# Substitutions in a minibinder against 7-carboxy-7-deazaguanine synthase

Our target is 7-carboxy-7-deazaguanine synthase: MLKVVEMFYSIQGEGTQVGVPSIFIRLYGCNLSCSFCDEELHKGAYEELSFDAVLERIKAYPSMNVIITGGEPSIYDLNGFIDFLQAHMYAVSVETNGYNFSNIASANWITYSPKDWNHIAKHGYDEVKFIVSKDSDVSKLLDFKSYKPLFIQPQNNAHTPNQENLAFCIAFVKANPRFILSVQLHKFLGVE

Our starting binder has 64 residues: NAERRHFIGILERLLAALEQRARKYAADGETDADEDYKDEREHHQRLIAKFRGQIAAATEILRQ

Predicted complex (target, then binder):
């Protein structure tokens, strides 16, 4: 049984799959109490669904790309669910803060968004997405080296883009071209 | 068959992105001597093999 907050069909606006039509599955719960987290959906109402019930609902959508998000999906051992979807020819990606990579290791793709840049995990994921503000201490990012895609994404205000953070991130990526800018494209396209 | 082609396309794009980034970071001298990166290489190799297996299975179904 899965604790599902919502499922919806939209465009992935971030990371390597930006622009890809995708099925989003948001799971309940998180291991963190982030003071900067303004998203409360992972703490709201949820529905308990079997693997088959989820499959039946997502079959209505024309994409074979599934993105599991939340809260923090890796608080659950999702490998059985991930394997189930992938056996039905869904490509599965998981977005995680890095709580427990072994719980999601079966996924085709894992996006890691570290919240504490003094303790960035060295392995267990396929791309990194750093949420950056103009006030962030980016020296830790400059020391971090990886052959994986490294995304810099401006932290937005609650309901609006933050233009100062965007300008900072643009300048940072131009000066440090091993990083890739990620801008939550879906918010500029009016989807999600 | 359209679903199988779509699935294959998704995985091929991700695999190409992995291979492109790996070449770039290998040129930067990332990691083969560092014990921490042994687990990383094994994960990367397993992921590539998994994608290729998934693509091959879907491709075989399309040929039938």
């Amino acid at each position: 049984m899965l604790k599902v907050v919502e499922m919806f069909y939209s465009i992935q606006g971030e990371g390597t799959q930006v622009g890809v039509p995708s099925i989003f599955i948001r799971l309940y719960g998180c291991n963190l109490s982030c003071s900067f987290c303004d998203e409360e959906l992972h703490k709201g109402a949820y529905e308990e669904l079997s693997f088959d019930a989820v499959l039946e609902r997502i079959k209505a959508y024309p994409s074979m790309n599934v993105i599991i998000t939340g809260g923090e999906p890796s608080i659950y051992d999702l490998n059985g669910f991930i394997d189930f979807l992938q056996a039905h020819m869904y490509a599965v990606s998981v977005e995680t803060n890095g709580y427990n990579f072994s719980n999601i290791a079966s996924a085709n793709w894992i996006t890691y968004s570290p919240k504490d840049w003094n303790h960035i995990a060295k392995h267990g994921y396929d791309e990194v997405k750093f949420i950056v503000s103009k006030d962030s201490d980016v020296s830790k990012l400059l020391d971090f080296k990886s052959y994986k895609p490294l995304f810099i994404q401006p932290q937005n205000n609650a309901h609006t883009p933050n233009q100062e953070n965007l300008a900072f991130c643009i300048a940072f990526v131009k000066a440090n071209p091993r990083f890739i800018l990620s801008v939550q494209l879906h918010k500029f396209l009016g989807v999600e | 068959n359209a679903e199988r082609r779509h699935f294959i396309g998704i995985l091929e794009r991700l695999l190409a992105a992995l291979e492109q980034r790996a070449r770039k970071y290998a040129a930067d001298g990332e990691t083969d001597a560092d014990e921490d990166y042994k687990d990383e290489r094994e994960h990367h190799q397993r992921l590539i093999a998994k994608f290729r297996g998934q693509i091959a299975a879907a491709t075989e179904i399309l040929r039938q």

The binder's first helix runs from target Met64 and Ala91 past Trp109 to Tyr147. Its second faces polar target residues, including Asn108, Lys122, His123 and Asp126.

Every structure and change in binding here is computed, not measured. Each trial alters the best binder so far, which we call the template.

## Trial 1

With valine in place of Ala17 and threonine in place of Arg21, the binder gains substantial predicted affinity. Alanine had no stable partner, while valine reaches target Trp109 and Pro149, plausibly burying hydrophobic surface. Threonine keeps target Tyr147 and adds Lys148. We cannot divide the credit, and both substitutions enter the template.

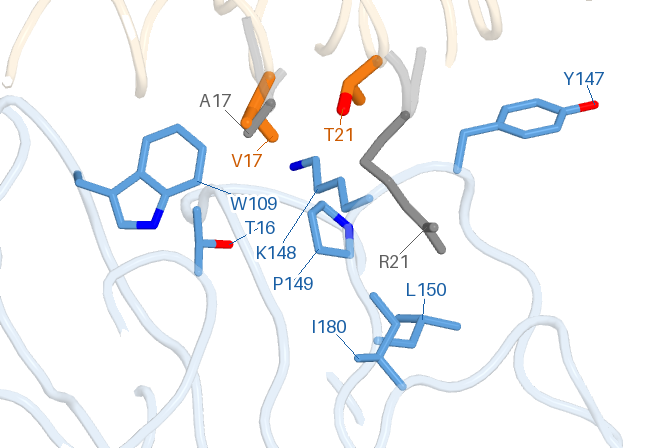
Ala17 to valine and Arg21 to threonine (old gray, new orange), with target Trp109, Tyr147, Lys148 and Pro149 (blue). Throughout, dashed lines are the polar contacts of just the one model drawn; the description keeps to bonds found in a majority of the models.

## Trial 2

Valine in place of Leu14 and histidine in place of Leu47 bring a large decrease in predicted binding. Valine still meets target Gln17 and Trp109, though its shorter side chain may fit less snugly. Histidine, like leucine, only grazes the target around Asn108.

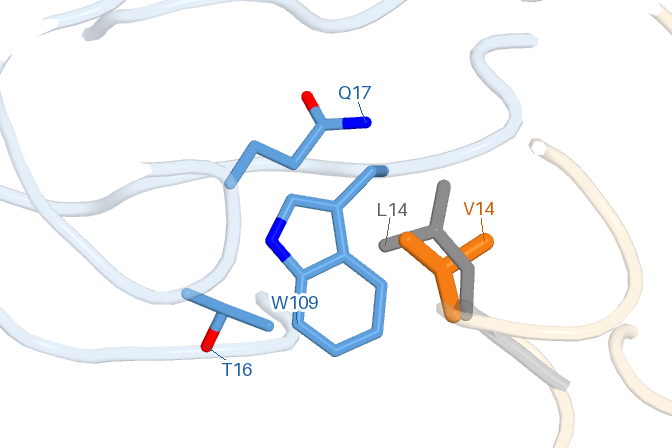
Leu14 to valine, with target Gln17 and Trp109.

## Trial 3

Leucine in place of Glu3 and arginine in place of Phe51 have a strongly unfavorable predicted effect. Position 3 keeps target Met64. Where phenylalanine rested against target Asn108, arginine adds backbone hydrogen bonds, which may not repay the cost of partly burying a charge.

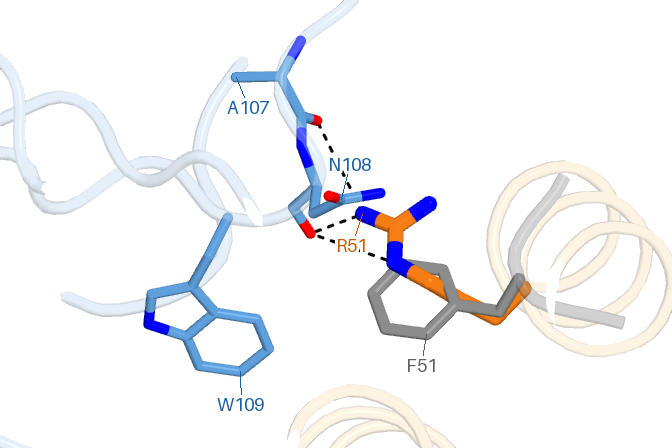
Phe51 to arginine, with target Ala107 and Asn108.

## Trial 4

With leucine in place of Tyr25 and serine in place of Asp28, the binder is predicted to engage about as strongly as the template, which we keep. Both positions lose their hydrogen bonds but still touch target Tyr147, suggesting those bonds are dispensable.

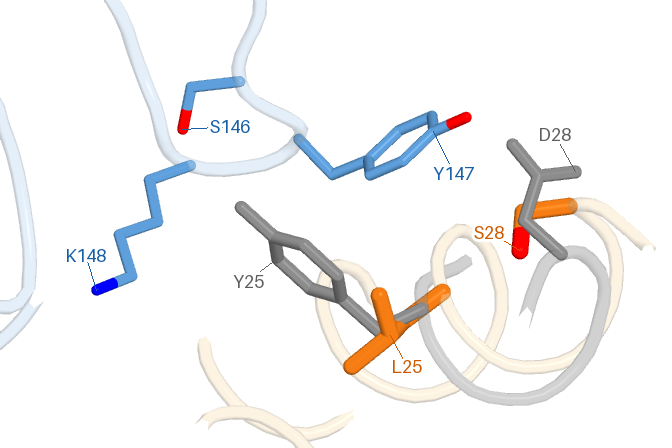
Tyr25 to leucine and Asp28 to serine, with target Ser146 and Tyr147.

## Trial 5

Put leucine in place of His6 and tyrosine in place of Leu18, and computed affinity goes down. Position 6 loses its hydrogen bond to the backbone of target Met64. Tyrosine turns a glancing contact with target Asp126 into a hydrogen bond, so a new bond guarantees no net gain.

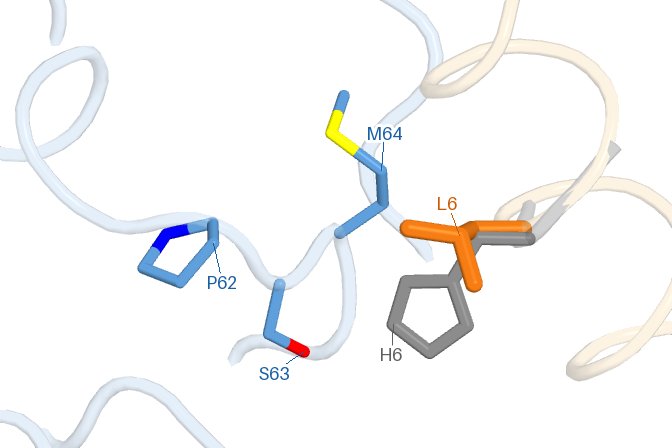
His6 to leucine, with target Pro62, Ser63 and Met64.

## Trial 6

Put simply, asparagine in place of Leu47 and valine in place of Ile61 leave the modelled grip about as tight as before. The originals only brushed the target, near Asn108 and Met89 respectively, so there was probably little to lose. The template stays.

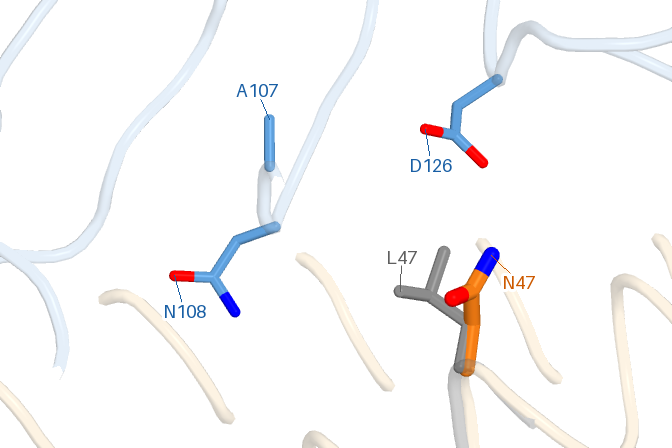
Leu47 to asparagine, with target Asn108 and Asp126.

## Trial 7

With tyrosine in place of Leu11 and valine in place of Leu18, the binder loses predicted affinity. Tyrosine adds a hydrogen bond to target Asn108 and reaches Ala91, while valine meets target Trp109. But binder Phe7 loses that same Ala91, perhaps crowded out by the new ring.

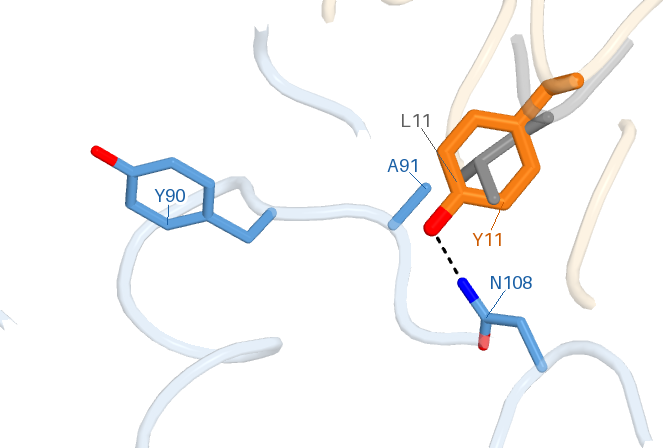
Leu11 to tyrosine, with target Ala91 and Asn108.

## Trial 8

Serine in place of both Ile10 and Gln54 brings a steep decrease in predicted binding. Isoleucine nestled against target Met64, Asn65 and Ala91, a patch that small, polar serine hardly reaches. Position 54 loses its hydrogen bond to target Asn108. Either loss could matter.

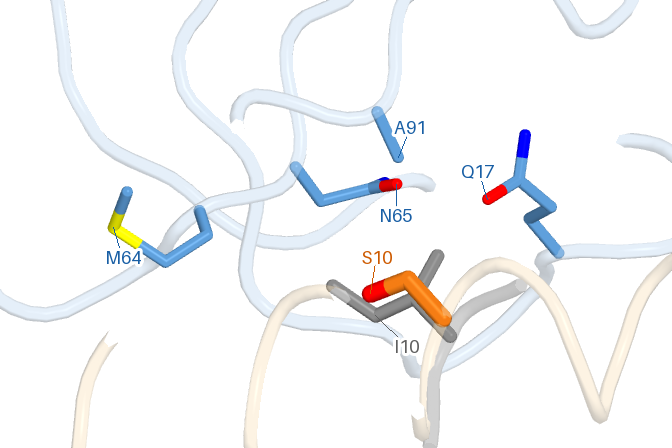
Ile10 to serine, with target Met64, Asn65 and Ala91.

## Trial 9

Alanine in place of Ile10 and methionine in place of Tyr25 have an unfavorable computed effect. Alanine is nonpolar yet also loses target Met64, suggesting that size matters here. Methionine stays against target Tyr147, without tyrosine's hydrogen bonds.

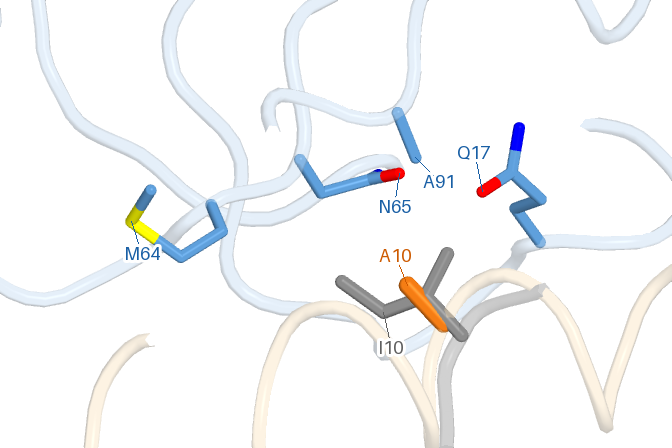
Ile10 to alanine, with target Met64, Asn65 and Ala91.

## Trial 10

With asparagine in place of His6 and glutamine in place of Glu40, modelled binding roughly matches the template's, and neither is kept. Asparagine preserves the backbone bond to target Met64. Glutamine trades a salt bridge to target Lys148 for a hydrogen bond and retains His123, apparently a fair exchange.

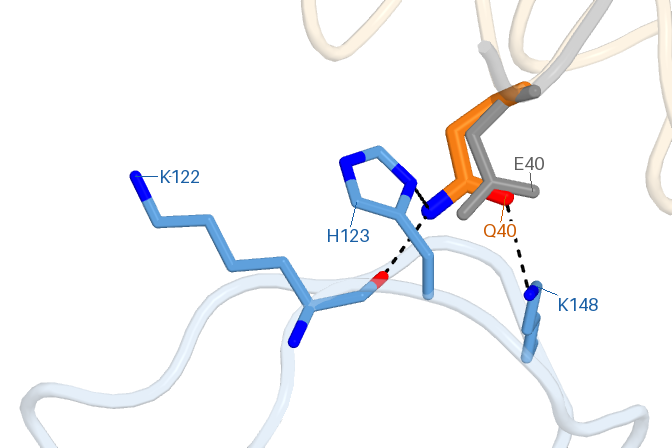
Glu40 to glutamine, with target Lys122, His123 and Lys148.

## Trial 11

Put methionine in place of Tyr25 and serine in place of Lys50, and predicted affinity drops. Position 25 again loses its hydrogen bonds, and short serine misses the backbone of target Ser106, which lysine bonded. Trial 4 tolerated the first loss, so we might suspect the second, or methionine itself.

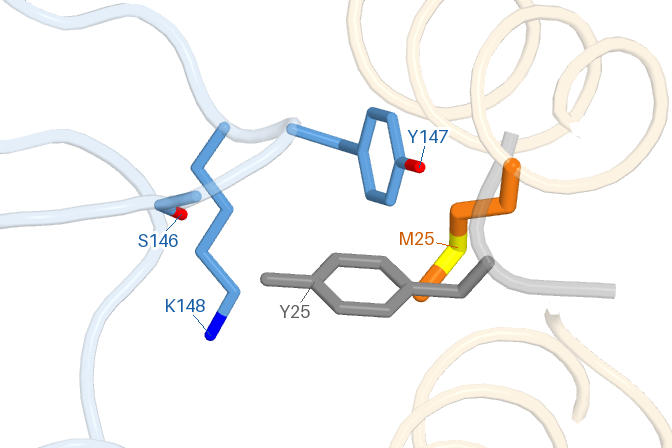
Tyr25 to methionine, with target Ser146 and Tyr147.

## Trial 12

Valine in place of Lys24 and histidine in place of Leu47 are expected to make the binder stick less tightly. Position 24 keeps target Tyr147, and histidine gains hydrogen bonds to target Asn108 and Asp126, while binder Tyr25 loses its own. The contacts offer no clear explanation, though valine generally suits helices poorly.

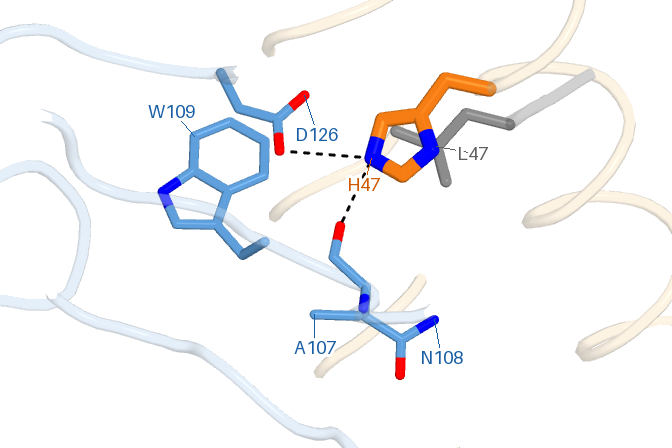
Leu47 to histidine, with target Asn108 and Asp126.

## Trial 13

With serine in place of Asp28 and aspartate in place of Gln45, the binder gains predicted affinity. Serine touches target Tyr147 without the former hydrogen bond, and position 45 has no stable partner before or after, so the contacts leave the gain unexplained. Both substitutions join the template.

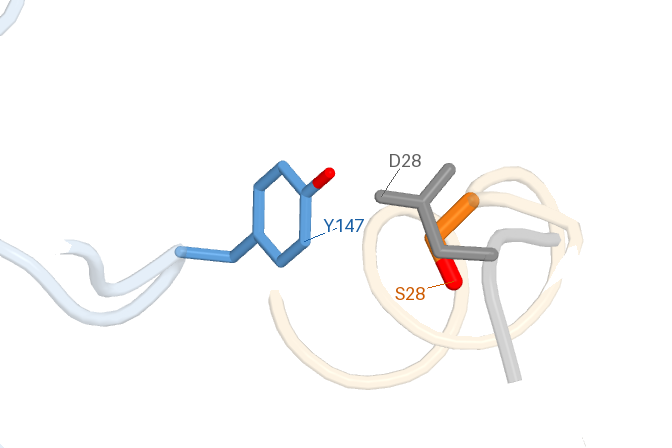
Asp28 to serine, with target Tyr147.

## Trial 14

Asparagine in place of His6 and glutamate in place of Lys24 bring essentially no change in predicted binding, so the template stands. Asparagine again bonds to the backbone of target Met64. Position 24 touches target Tyr147 with either charge, suggesting charge matters little there.

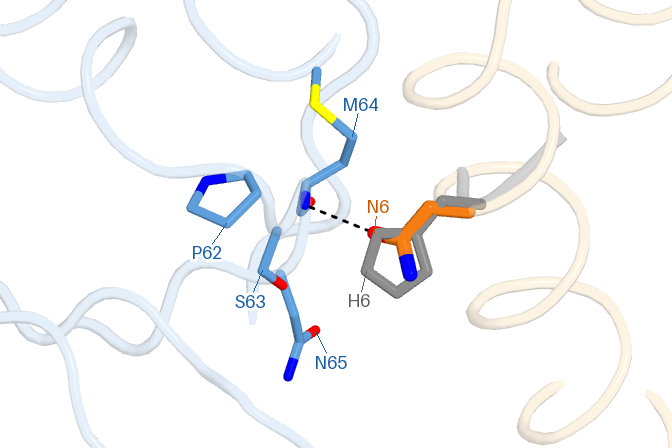
His6 to asparagine, with target Ser63 and Met64.

## Trial 15

For leucine in place of Ile10 and methionine in place of Tyr25, the predicted effect is unfavorable. Leucine keeps target Met64, Asn65 and Ala91, and methionine keeps target Tyr147. Isoleucine's branching may fit better, but every variant carrying this methionine has fared worse, so the cause stays open.

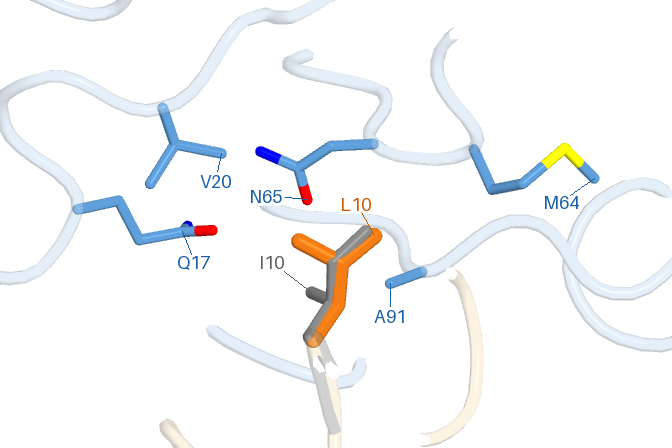
Ile10 to leucine, with target Met64, Asn65 and Ala91.

## Trial 16

With tyrosine in place of Lys24 and glutamine in place of Asp36, the binder is predicted to engage less strongly than the template. Tyrosine retains target Tyr147. Neutral glutamine gives up the salt bridge to target Lys122 and the hydrogen bond to His123, which seems the likelier cost.

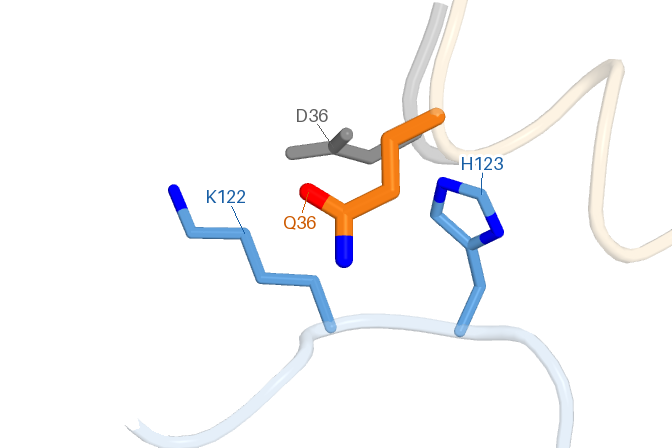
Asp36 to glutamine, with target Lys122 and His123.

## Trial 17

Put histidine in place of Glu40 and lysine in place of Leu47, and computed affinity stays about flat. Position 40 loses its salt bridge to target Lys148, while lysine makes one with target Asp126, which leucine only skimmed. The two may cancel. We keep the template.

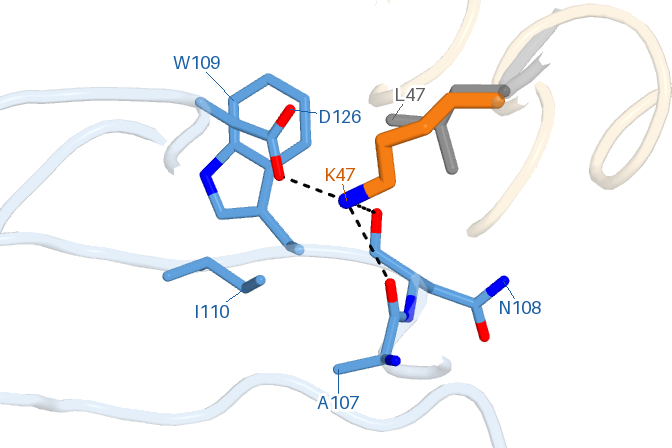
Leu47 to lysine, with target Ala107, Asn108 and Asp126.

## Trial 18

With glycine in place of His6 and threonine in place of Phe51, the binder is expected to stick much as before, and neither is adopted. Glycine lets go of target Ser63 and Met64, and threonine scarcely reaches target Asn108. This suggests that merely losing the original side chains does not explain trials 3 and 5.

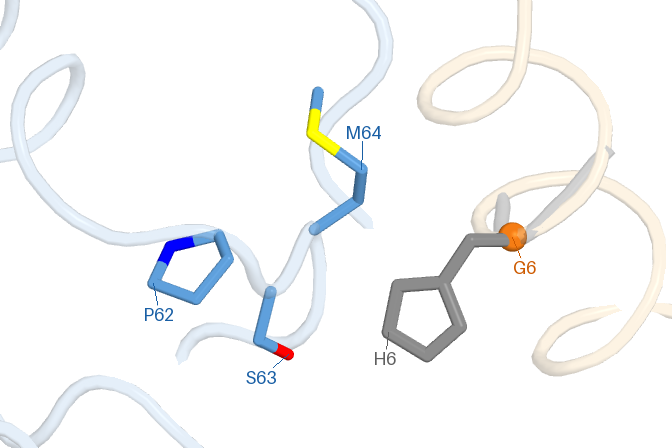
His6 to glycine, with target Ser63 and Met64.

## What the target wants

Our best design comes from trial 13: NAERRHFIGILERLLAVLEQTARKYAASGETDADEDYKDEREHHDRLIAKFRGQIAAATEILRQ

It carries Val17, Thr21, Ser28 and Asp45, and its predicted binding is far better than that of the starting design.

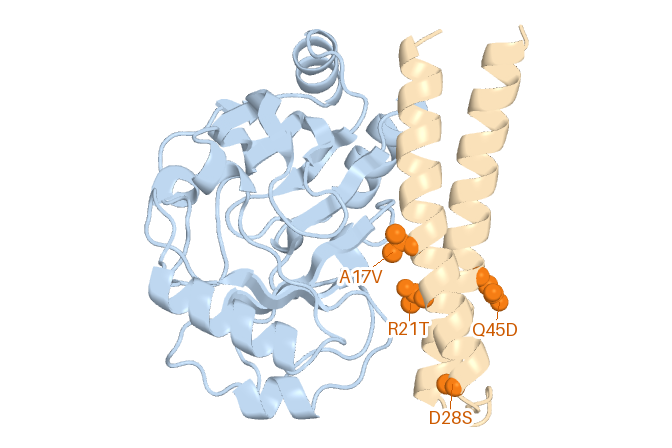
The final complex, with the target pale blue, the binder pale orange and substituted side chains as orange spheres.

The predictions favor a hydrophobic face on the first helix: binder Phe7 and Ile10 against target Met64 and Ala91, and binder Leu14 and Val17 against target Trp109. Farther along, they favor small polar side chains at binder positions 21 and 28, beside target Lys148 and Tyr147.

On the second helix, they favor an acid at position 36 for target Lys122 and His123, and long hydrogen-bonding side chains at 50 and 54 for target Ser106 and Asn108. Binder positions 6 and 40 appear more forgiving.

They discourage shrinking binder positions 10 or 14, and placing tyrosine at 11, methionine at 25, histidine at 47 or arginine at 51. Because the substitutions came in pairs, each preference remains an inference.